# Design review: an antibody Fv against a bacterial DUF5678 protein

The target is a bacterial DUF5678 domain-containing protein, or possibly one domain of it. Its site combines a glutamate-rich helix, strands carrying both acidic and basic side chains, and a lysine-bearing loop near the C-terminus.

Target sequence: MAVGDFMTKEEIYAEFESEWIVLKDPVVENYEVKGGILVSHGKDRDAVYAKMSEIPIPRSIATMYTGKIPKGTAVVI

Starting Fv: VH: QVQLVQSGAEVKKPGASVKVSCKASGYNFTKHTIHWVRQAPGQRPEWMGWISPIRGRTKYSQKFQDRVNLTRDTSASTVFMELINLRFEDTAIYYCIRGPNYDPWGQGTLVTVSS VL: EIVLTQSPLSLPVTLGQPASISCRSSQDLSYFGGSEMFNWFQQRPGQSPRRLIYKVSNRDSGVPDRFSGSGSGTDFTLRISRVEAEDIGVYYCMQNVRSPPTFGQGTRLEIK

Predicted starting complex, target first:
């Protein structure tokens, strides 16, 4: 699996353990991301999210985290 | 409408294999996984694995990984579940299900293993 | 793997009365990055399971508003405010937060 490939949510969770994910052109159902084209991934959220600015406008973006986030942790969009 | 239609019921002997088909319609087949879950009499539903149609990638339950094989025919929008070396305890209804949100489920395929 | 334990396993109810089904997870399920996949399914006699509730508390399309889901962490509940005859069947909780996906034992709802 490489950057630029379409990946389903299950593939993303199977391939990347406790990583931040940026997708473009996501497939969304009931306000849930089901997959998308992989733009960036990694353990450093800021580095992964920095790649969002490289996506051409108009753009559709989704982010994911494949690890467990403890309850009470603030997650800001 | 989104629909998953499975092949018909099967009766098998111990040691045989079974291959159940699941034809998808009403959505982009390559953009969603198909999961397989079985439900034996008196038992909770049990996940067996999933297949991603675009590249045929699979993930299997540890319990089934040596006996289950998931494949697909993208041109027919169809996935297949093969279970080998059947045992009496494999008697169950087998469902294909569109992932990741488990909606919809196929109608189920009863596989009966008897001597 | 995550074990889900439902109670009760058999639930006889009178038509028009409320019903409540509990599901306990062996592990704490978080709401972000993984907890979004806690669901309730209804299986009417002779039919495939149907999704009722997704992401703990959201009703699926076409599900009557007498069904509600709630919970967090390890404790989750499905409530039916007024049971109707069409509600007879088996109800399952399910998580797809962590692989492998797992189900509860089922709760059989019957009219007494």
């Amino acid at each position: 699996m490489a950057v630029g490939d379409f990946m389903t949510k299950e593939e993303i969770y199977a391939e990347f353990e406790s990583e931040w994910i940026v997708l473009k052109d996501p497939v969304v159902e009931n306000y849930e991301v089901k997959g998308g084209i992989l733009v960036s991934h990694g353990k450093d959220r800021d580095a992964v999210y920095a790649k969002m600015s490289e996506i051409p406008i108009p753009r559709s973006i989704a982010t994911m985290y494949t690890g467990k986030i403890p309850k009470g942790t603030a997650v800001v969009i | 409408q989104v629909q998953l239609v499975q092949s018909g019921a099967e009766v098998k002997k111990p040691g045989a294999s079974v291959k159940v088909s699941c034809k998808a319609s009403g959505y982009n087949f390559t953009k969603h996984t198909i999961h397989w879950v079985r439900q034996a009499p008196g038992q909770r539903p049990e996940w067996m694995g999933w297949i991603s149609p675009i590249r045929g990638r699979t993930k299997y339950s540890q319990k089934f990984q040596d006996r289950v094989n998931l494949t697909r025919d993208t041109s027919a929008s169809t996935v297949f579940m093969e279970l080998i070396n059947l045992r009496f305890e494999d008697t169950a209804i087998y469902y294909c299900i569109r992932g990741p949100n488990y909606d919809p489920w196929g109608q189920g395929t009863l596989v009966t293993v008897s001597s | 793997e995550i074990v889900l334990t439902q109670s009760p396993l058999s639930l006889p109810v009178t038509l028009g009365q409320p019903a409540s089904i509990s599901c306990r997870s062996s592990q704490d399920l978080s709401y972000f990055g993984g907890s979004e996949m806690f669901n309730w399914f209804q299986q009417r006699p002779g039919q495939s399971p149907r999704r009722l509730i997704y992401k703990v508390s959201n009703r699926d399309s076409g599900v009557p508003d007498r069904f509600s889901g709630s919970g967090s962490g390890t404790d989750f509940t499905l409530r039916i405010s007024r049971v109707e005859a069409e509600d007879i069947g088996v109800y399952y909780c399910m998580q797809n937060v962590r692989s492998p996906p797992t189900f509860g034992q089922g709760t059989r709802l019957e009219i007494k």

HC and LC mark the binder's heavy and light chains, each numbered sequentially rather than by an antibody scheme. All structures and binding effects described here are computed predictions, not laboratory measurements. Each variant is built on and compared with the working design, the best so far.

## 1. HC 32 and HC 100

Mutating HC histidine 32 to glutamine and HC proline 100 to phenylalanine is predicted to impair binding. Both original residues lie against target Lys34, and the proline also meets Lys9 and Glu10. The variant has no reliable pose, and neither mutation can be blamed individually.

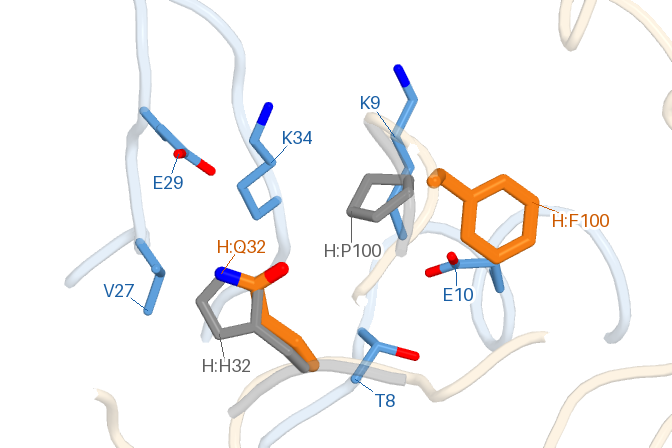
HC proline 100 to phenylalanine and histidine 32 to glutamine, overlaid on the earlier pose, with old side chains gray, new ones orange and target residues, including Glu10 and Lys34, blue. Here and below, any dashes link polar atoms that lie close in one sampled model; the text goes by what most predictions agree on, which may be fewer bonds.

## 2. HC 101 and LC 28

HC asparagine 101 to leucine, with LC aspartate 28 to arginine, has a negative predicted effect. Leucine cannot reproduce the asparagine's hydrogen bond to target Glu32, while the aspartate has no stable contact to lose. The missing bond may matter, but the new pose is uncertain.

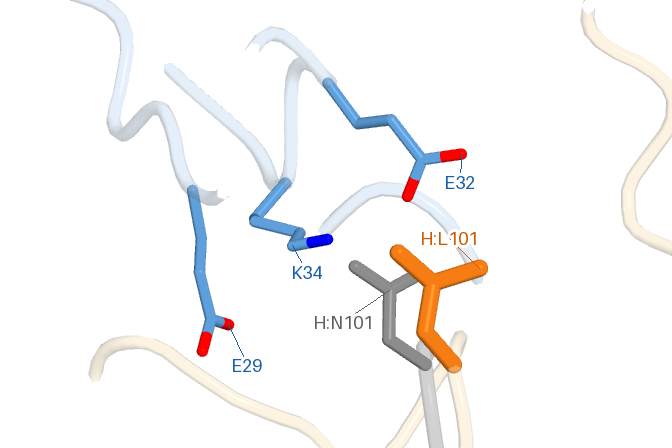
HC asparagine 101 to leucine, overlaid on the earlier pose near target Glu32 and Lys34.

## 3. LC 36

LC glutamate 36 to serine is predicted to impair binding. The glutamate forms a salt bridge with target Lys9 but sits near target Glu32. No dependable pose emerges; losing the attraction may outweigh relieving the repulsion.

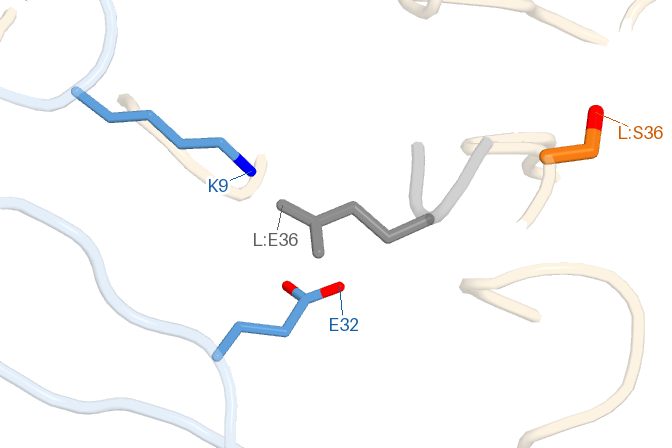
LC glutamate 36 to serine, overlaid on the earlier pose beside target Lys9 and Glu32.

## 4. HC 32

For HC histidine 32 to glutamate, the predicted effect is negative. Histidine rests against target Lys34, which might welcome an acid, but nearby target Glu29 could repel one. The pose is too uncertain to confirm this.

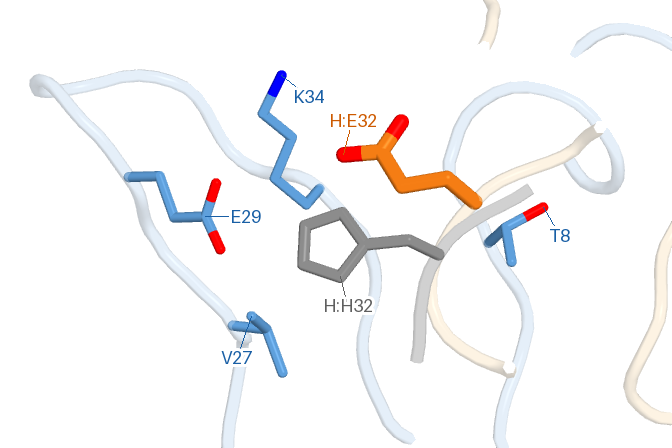
HC histidine 32 to glutamate, with target Val27, Glu29 and Lys34.

## 5. HC 33 and LC 55

Changing HC threonine 33 to serine and LC lysine 55 to phenylalanine is predicted to impair binding. The threonine contacts target Thr8 and hydrogen-bonds to Glu10, and the lysine lies against target Glu32. With no clear pose, either the lost methyl group or the swap of charge for a ring could be responsible.

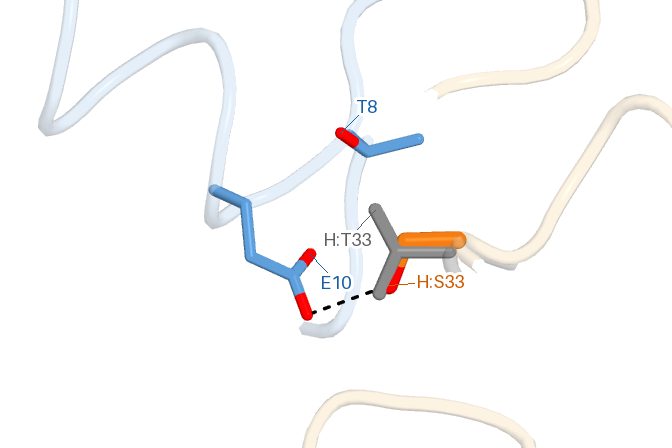
HC threonine 33 to serine, beside target Thr8 and Glu10.

## 6. HC 100

HC proline 100 to threonine has a negative predicted effect. Proline fits against target Lys9, Glu10 and Lys34, whereas the variant cannot be placed reliably. The ring may both fill this space and restrain CDR-H3.

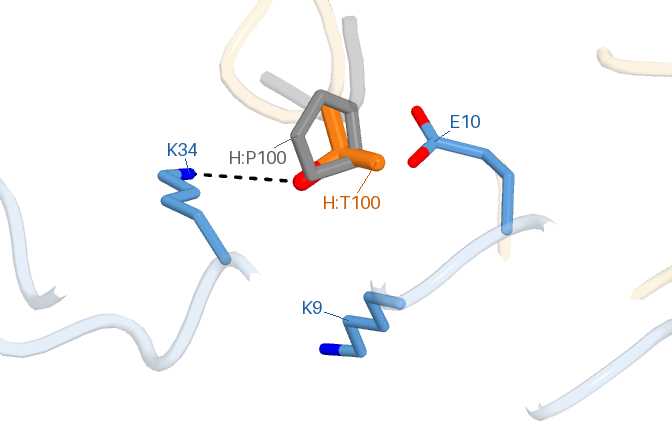
HC proline 100 to threonine, among target Lys9, Glu10 and Lys34.

## 7. HC 32

Mutating HC histidine 32 to glycine is predicted to impair binding. Glycine removes the side chain touching target Lys34 and may loosen CDR-H1, though the uncertain pose leaves the cause open.

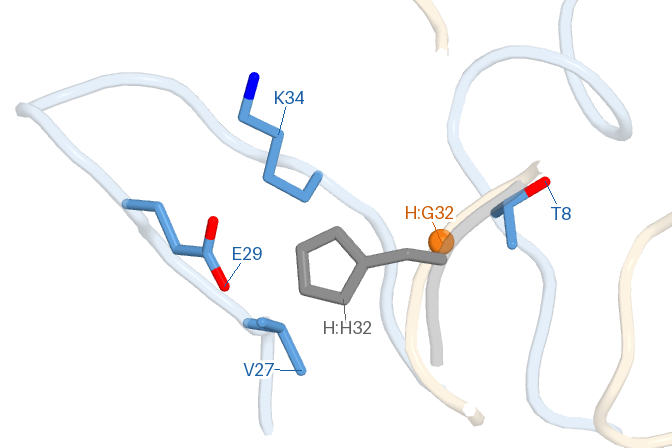
HC histidine 32 to glycine, near target Thr8, Glu29 and Lys34.

## 8. HC 52 and LC 33

With HC serine 52 to tyrosine and LC glycine 33 to arginine, the predicted effect is negative. The serine hydrogen-bonds to target Glu11, and the glycine has no consistent partner. Both replacements are much larger, so crowding is plausible, but no trustworthy pose shows it.

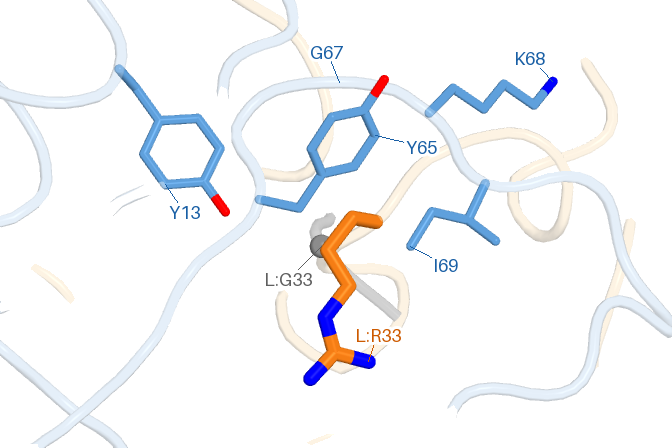
LC glycine 33 to arginine, overlaid on the earlier pose near target Tyr65, Lys68 and Ile69.

## 9. LC 36

LC glutamate 36 to lysine is predicted to impair binding. The reversal could suit target Glu32, but it sacrifices the salt bridge to Lys9, and the pose is unresolved. Together with the serine result, this suggests that the starting design prefers an acid here.

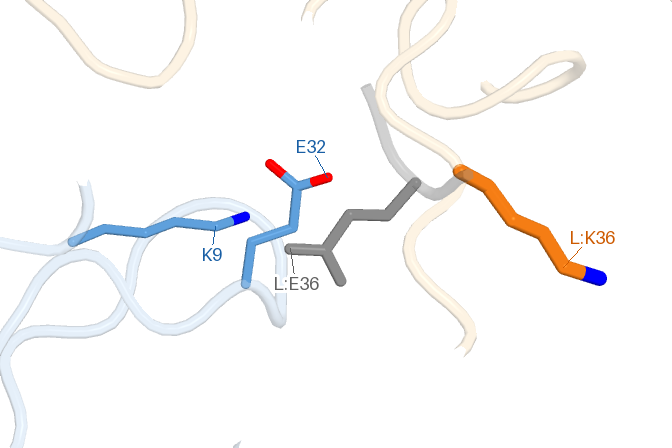
LC glutamate 36 to lysine, overlaid on the earlier pose with target Lys9 and Glu32.

## 10. HC 52 and HC 101

HC serine 52 to alanine, with HC asparagine 101 to aspartate, has a positive predicted effect. Alanine stays against target Glu11 without the hydrogen bond. Aspartate trades a hydrogen bond to target Glu32 for a salt bridge with Lys34, despite sitting near Glu29. Elsewhere, HC His32 gains a hydrogen bond to target Glu29, and HC Pro100 loses contact with target Lys9.

The salt bridge may drive the gain, but neither mutation is tested alone. Both enter the working design.

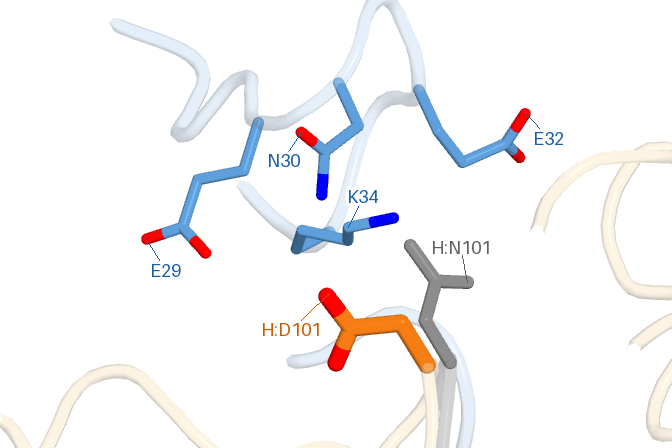
HC asparagine 101 to aspartate, among target Glu29, Glu32 and Lys34.

## 11. HC 57 and LC 28

Mutating HC arginine 57 to histidine and LC aspartate 28 to tryptophan is predicted to impair binding severely. In the working design, the arginine touches target Glu11 and pairs with Glu15, while the aspartate now pairs with target Lys71. Removing both charges may explain the drop, although the variant has no settled pose.

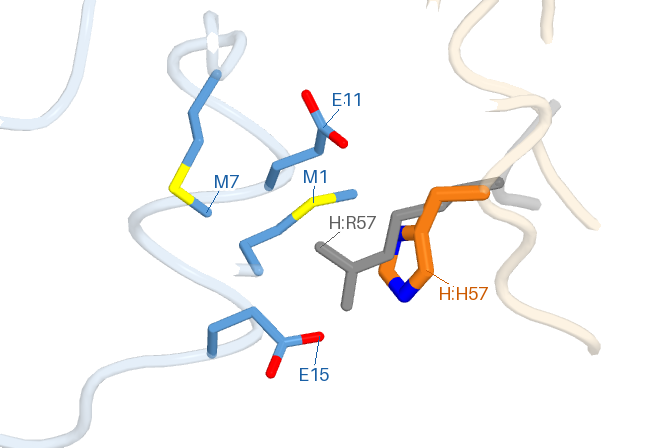
HC arginine 57 to histidine, with target Met1, Glu11 and Glu15.

## 12. HC 33

For HC threonine 33 to serine alone, the predicted effect is strongly negative. Serine retains a hydroxyl that could bond to target Glu10, yet the pose becomes unreliable. Threonine's methyl group probably helps it nestle against target Thr8 and Glu10, or orients that hydroxyl.

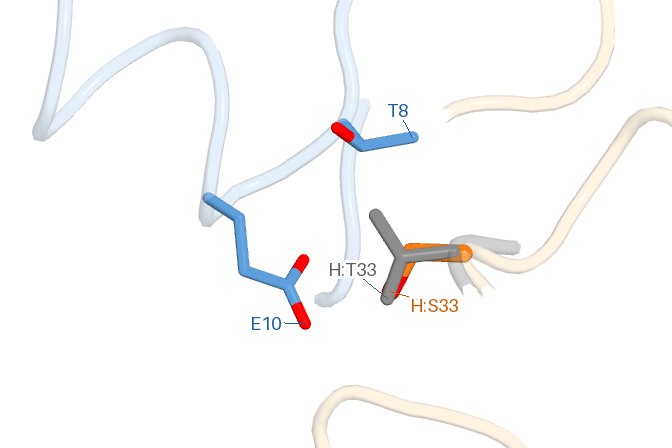
HC threonine 33 to serine, overlaid on the earlier pose beside target Thr8 and Glu10.

## 13. HC 35 and LC 27

HC histidine 35 to arginine, with LC glutamine 27 to phenylalanine, is predicted to impair binding greatly. The histidine hydrogen-bonds to target Glu10, while the glutamine only grazes target Lys68. Arginine may be too long despite its complementary charge, but the paired mutations and doubtful pose prevent a firm conclusion.

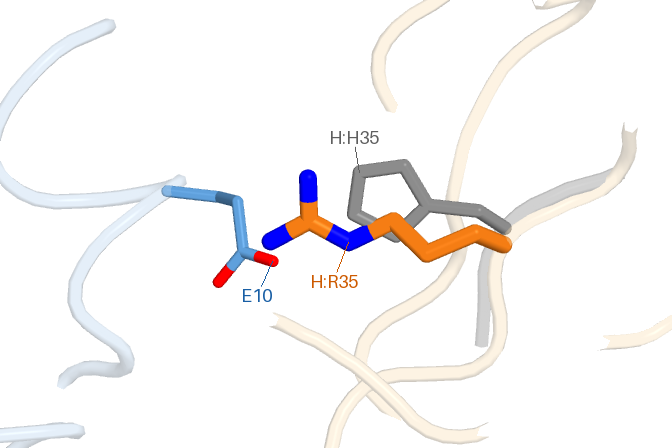
HC histidine 35 to arginine, overlaid on the earlier pose at target Glu10.

## 14. HC 32

HC histidine 32 to serine is predicted to improve binding and joins the working design. The hydrogen bond to target Glu29 disappears, and serine merely brushes target Thr8. HC Asp101 loses its packing against target Lys34, which now lies near the like-charged HC Arg98.

These contacts do not explain the gain. The earlier substitutions here are made on a different background, so they are not directly comparable.

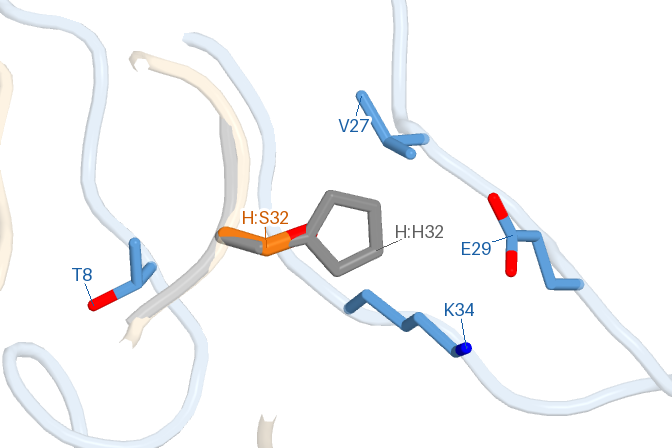
HC histidine 32 to serine, near target Thr8, Glu29 and Lys34.

## 15. LC 31 and LC 35

With LC tyrosine 31 to aspartate and LC serine 35 to alanine, the predicted effect is positive, and both are carried forward. Aspartate gives up tyrosine's packing against target Lys68, Pro70 and Lys71 for a salt bridge to Lys71, keeping the backbone hydrogen bond with Ile69. Alanine drops serine's hydrogen bond to target Lys9. LC Glu36 gains contact with target Glu32, and LC Lys55 loses its bond to the target Tyr31 backbone.

Charge pairing may outweigh these losses, but the two contributions cannot be separated.

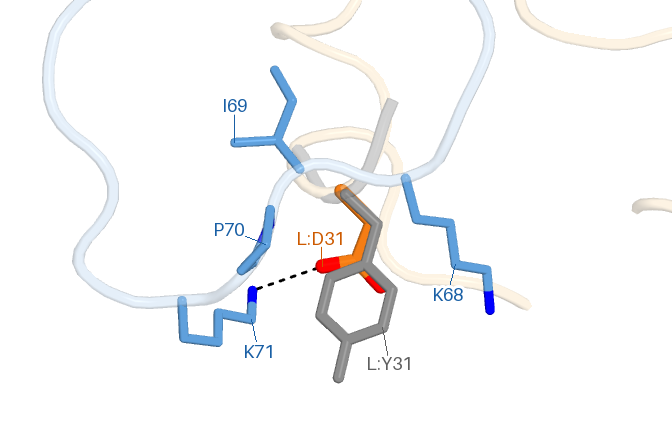
LC tyrosine 31 to aspartate, along target Lys68, Ile69, Pro70 and Lys71.

## 16. LC 28 and LC 33

Changing LC aspartate 28 to glutamine and LC glycine 33 to phenylalanine has a negative predicted effect. Phenylalanine reaches target Thr63, Met64 and Tyr65, where glycine only skims Ile69, and LC Lys55 regains its bond to target Tyr31. Glutamine, however, loses the salt bridge to target Lys71. The added contacts apparently cannot offset losing that bridge, glycine's backbone freedom, or both.

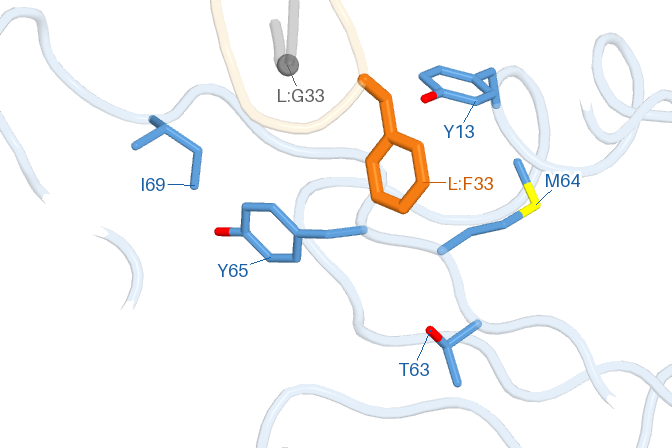
LC glycine 33 to phenylalanine, with target Thr63, Met64 and Tyr65.

## 17. HC 57 and HC 100

HC arginine 57 to serine, with HC proline 100 to glycine, is predicted to impair binding sharply. The arginine touches target Met1 and bridges to Glu15, and the proline sits against target Glu10 and Lys34. No reliable pose remains, and shortening either side chain could contribute.

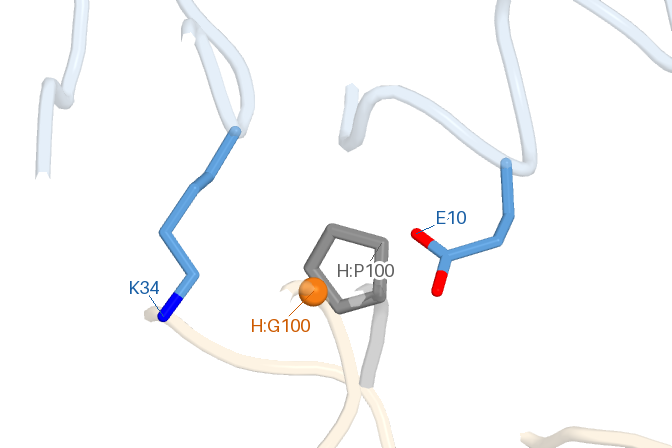
HC proline 100 to glycine, overlaid on the earlier pose near target Glu10 and Lys34.

## 18. HC 98 and HC 99

For HC arginine 98 to tyrosine and HC glycine 99 to tryptophan, the predicted effect is strongly negative. Tyrosine cannot keep the salt bridge to target Glu29, and tryptophan may crowd the spot where glycine lightly touches target Glu10. Without a dependable pose, both explanations are tentative.

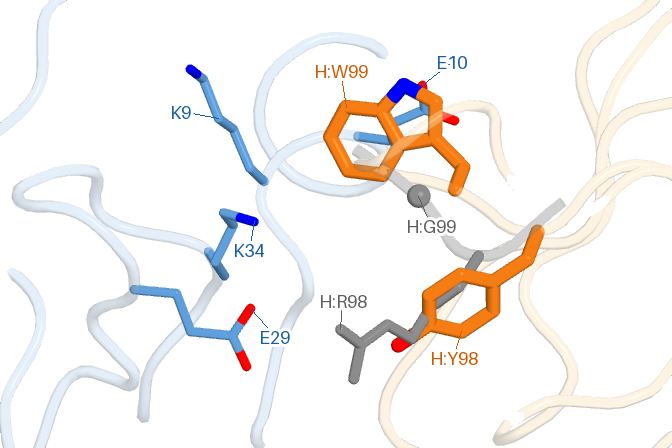
HC arginine 98 to tyrosine and glycine 99 to tryptophan, with target Glu10, Glu29 and Lys34.

## The final design

The best design is variant 15. It carries HC histidine 32 to serine, serine 52 to alanine and asparagine 101 to aspartate, plus LC tyrosine 31 to aspartate and serine 35 to alanine. Its predicted improvement over the start is large, and its modelled interface is moderately confident.

Final Fv: VH: QVQLVQSGAEVKKPGASVKVSCKASGYNFTKSTIHWVRQAPGQRPEWMGWIAPIRGRTKYSQKFQDRVNLTRDTSASTVFMELINLRFEDTAIYYCIRGPDYDPWGQGTLVTVSS VL: EIVLTQSPLSLPVTLGQPASISCRSSQDLSDFGGAEMFNWFQQRPGQSPRRLIYKVSNRDSGVPDRFSGSGSGTDFTLRISRVEAEDIGVYYCMQNVRSPPTFGQGTRLEIK

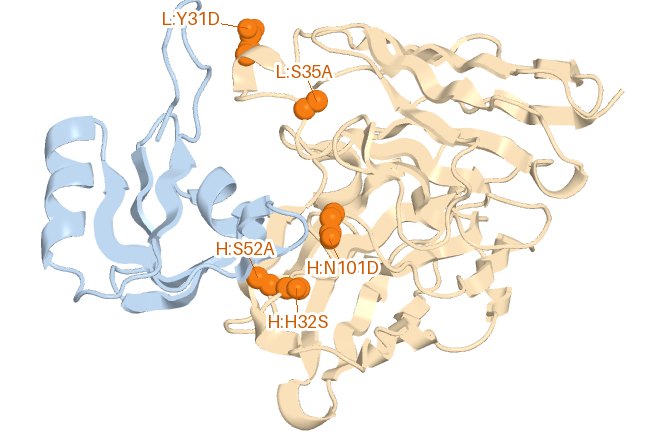
The whole final complex, with the target pale blue, the binder pale orange and side chains that differ from the start as orange spheres.

## What this target wants from a binder

At the acidic helix, the predictions favor closely fitted hydrogen bonds and long basic side chains. HC Thr33 and His35 engage target Glu10, while HC Arg55 and Arg57 pair with target Glu11 and Glu15. HC Trp50 and a small residue at HC 52 provide packing.

Along the strands, they favor HC Arg98 opposite target Glu29, with proline at HC 100 and an acid at HC 101 against target Lys34. Serine suits HC 32 in the later background, for unclear reasons.

At the C-terminal loop, they favor aspartates at LC 28 and LC 31 around target Lys71, with a backbone hydrogen bond to target Ile69. Glutamate is preferred at LC 36 in the starting design, although its bridge to target Lys9 is absent from the final interface.

The predictions argue against trimming HC Thr33 or replacing HC Pro100. They also disfavor removing salt bridges or adding bulk at HC 35, HC 52, HC 99 and LC 33, though most of that evidence comes from paired mutations.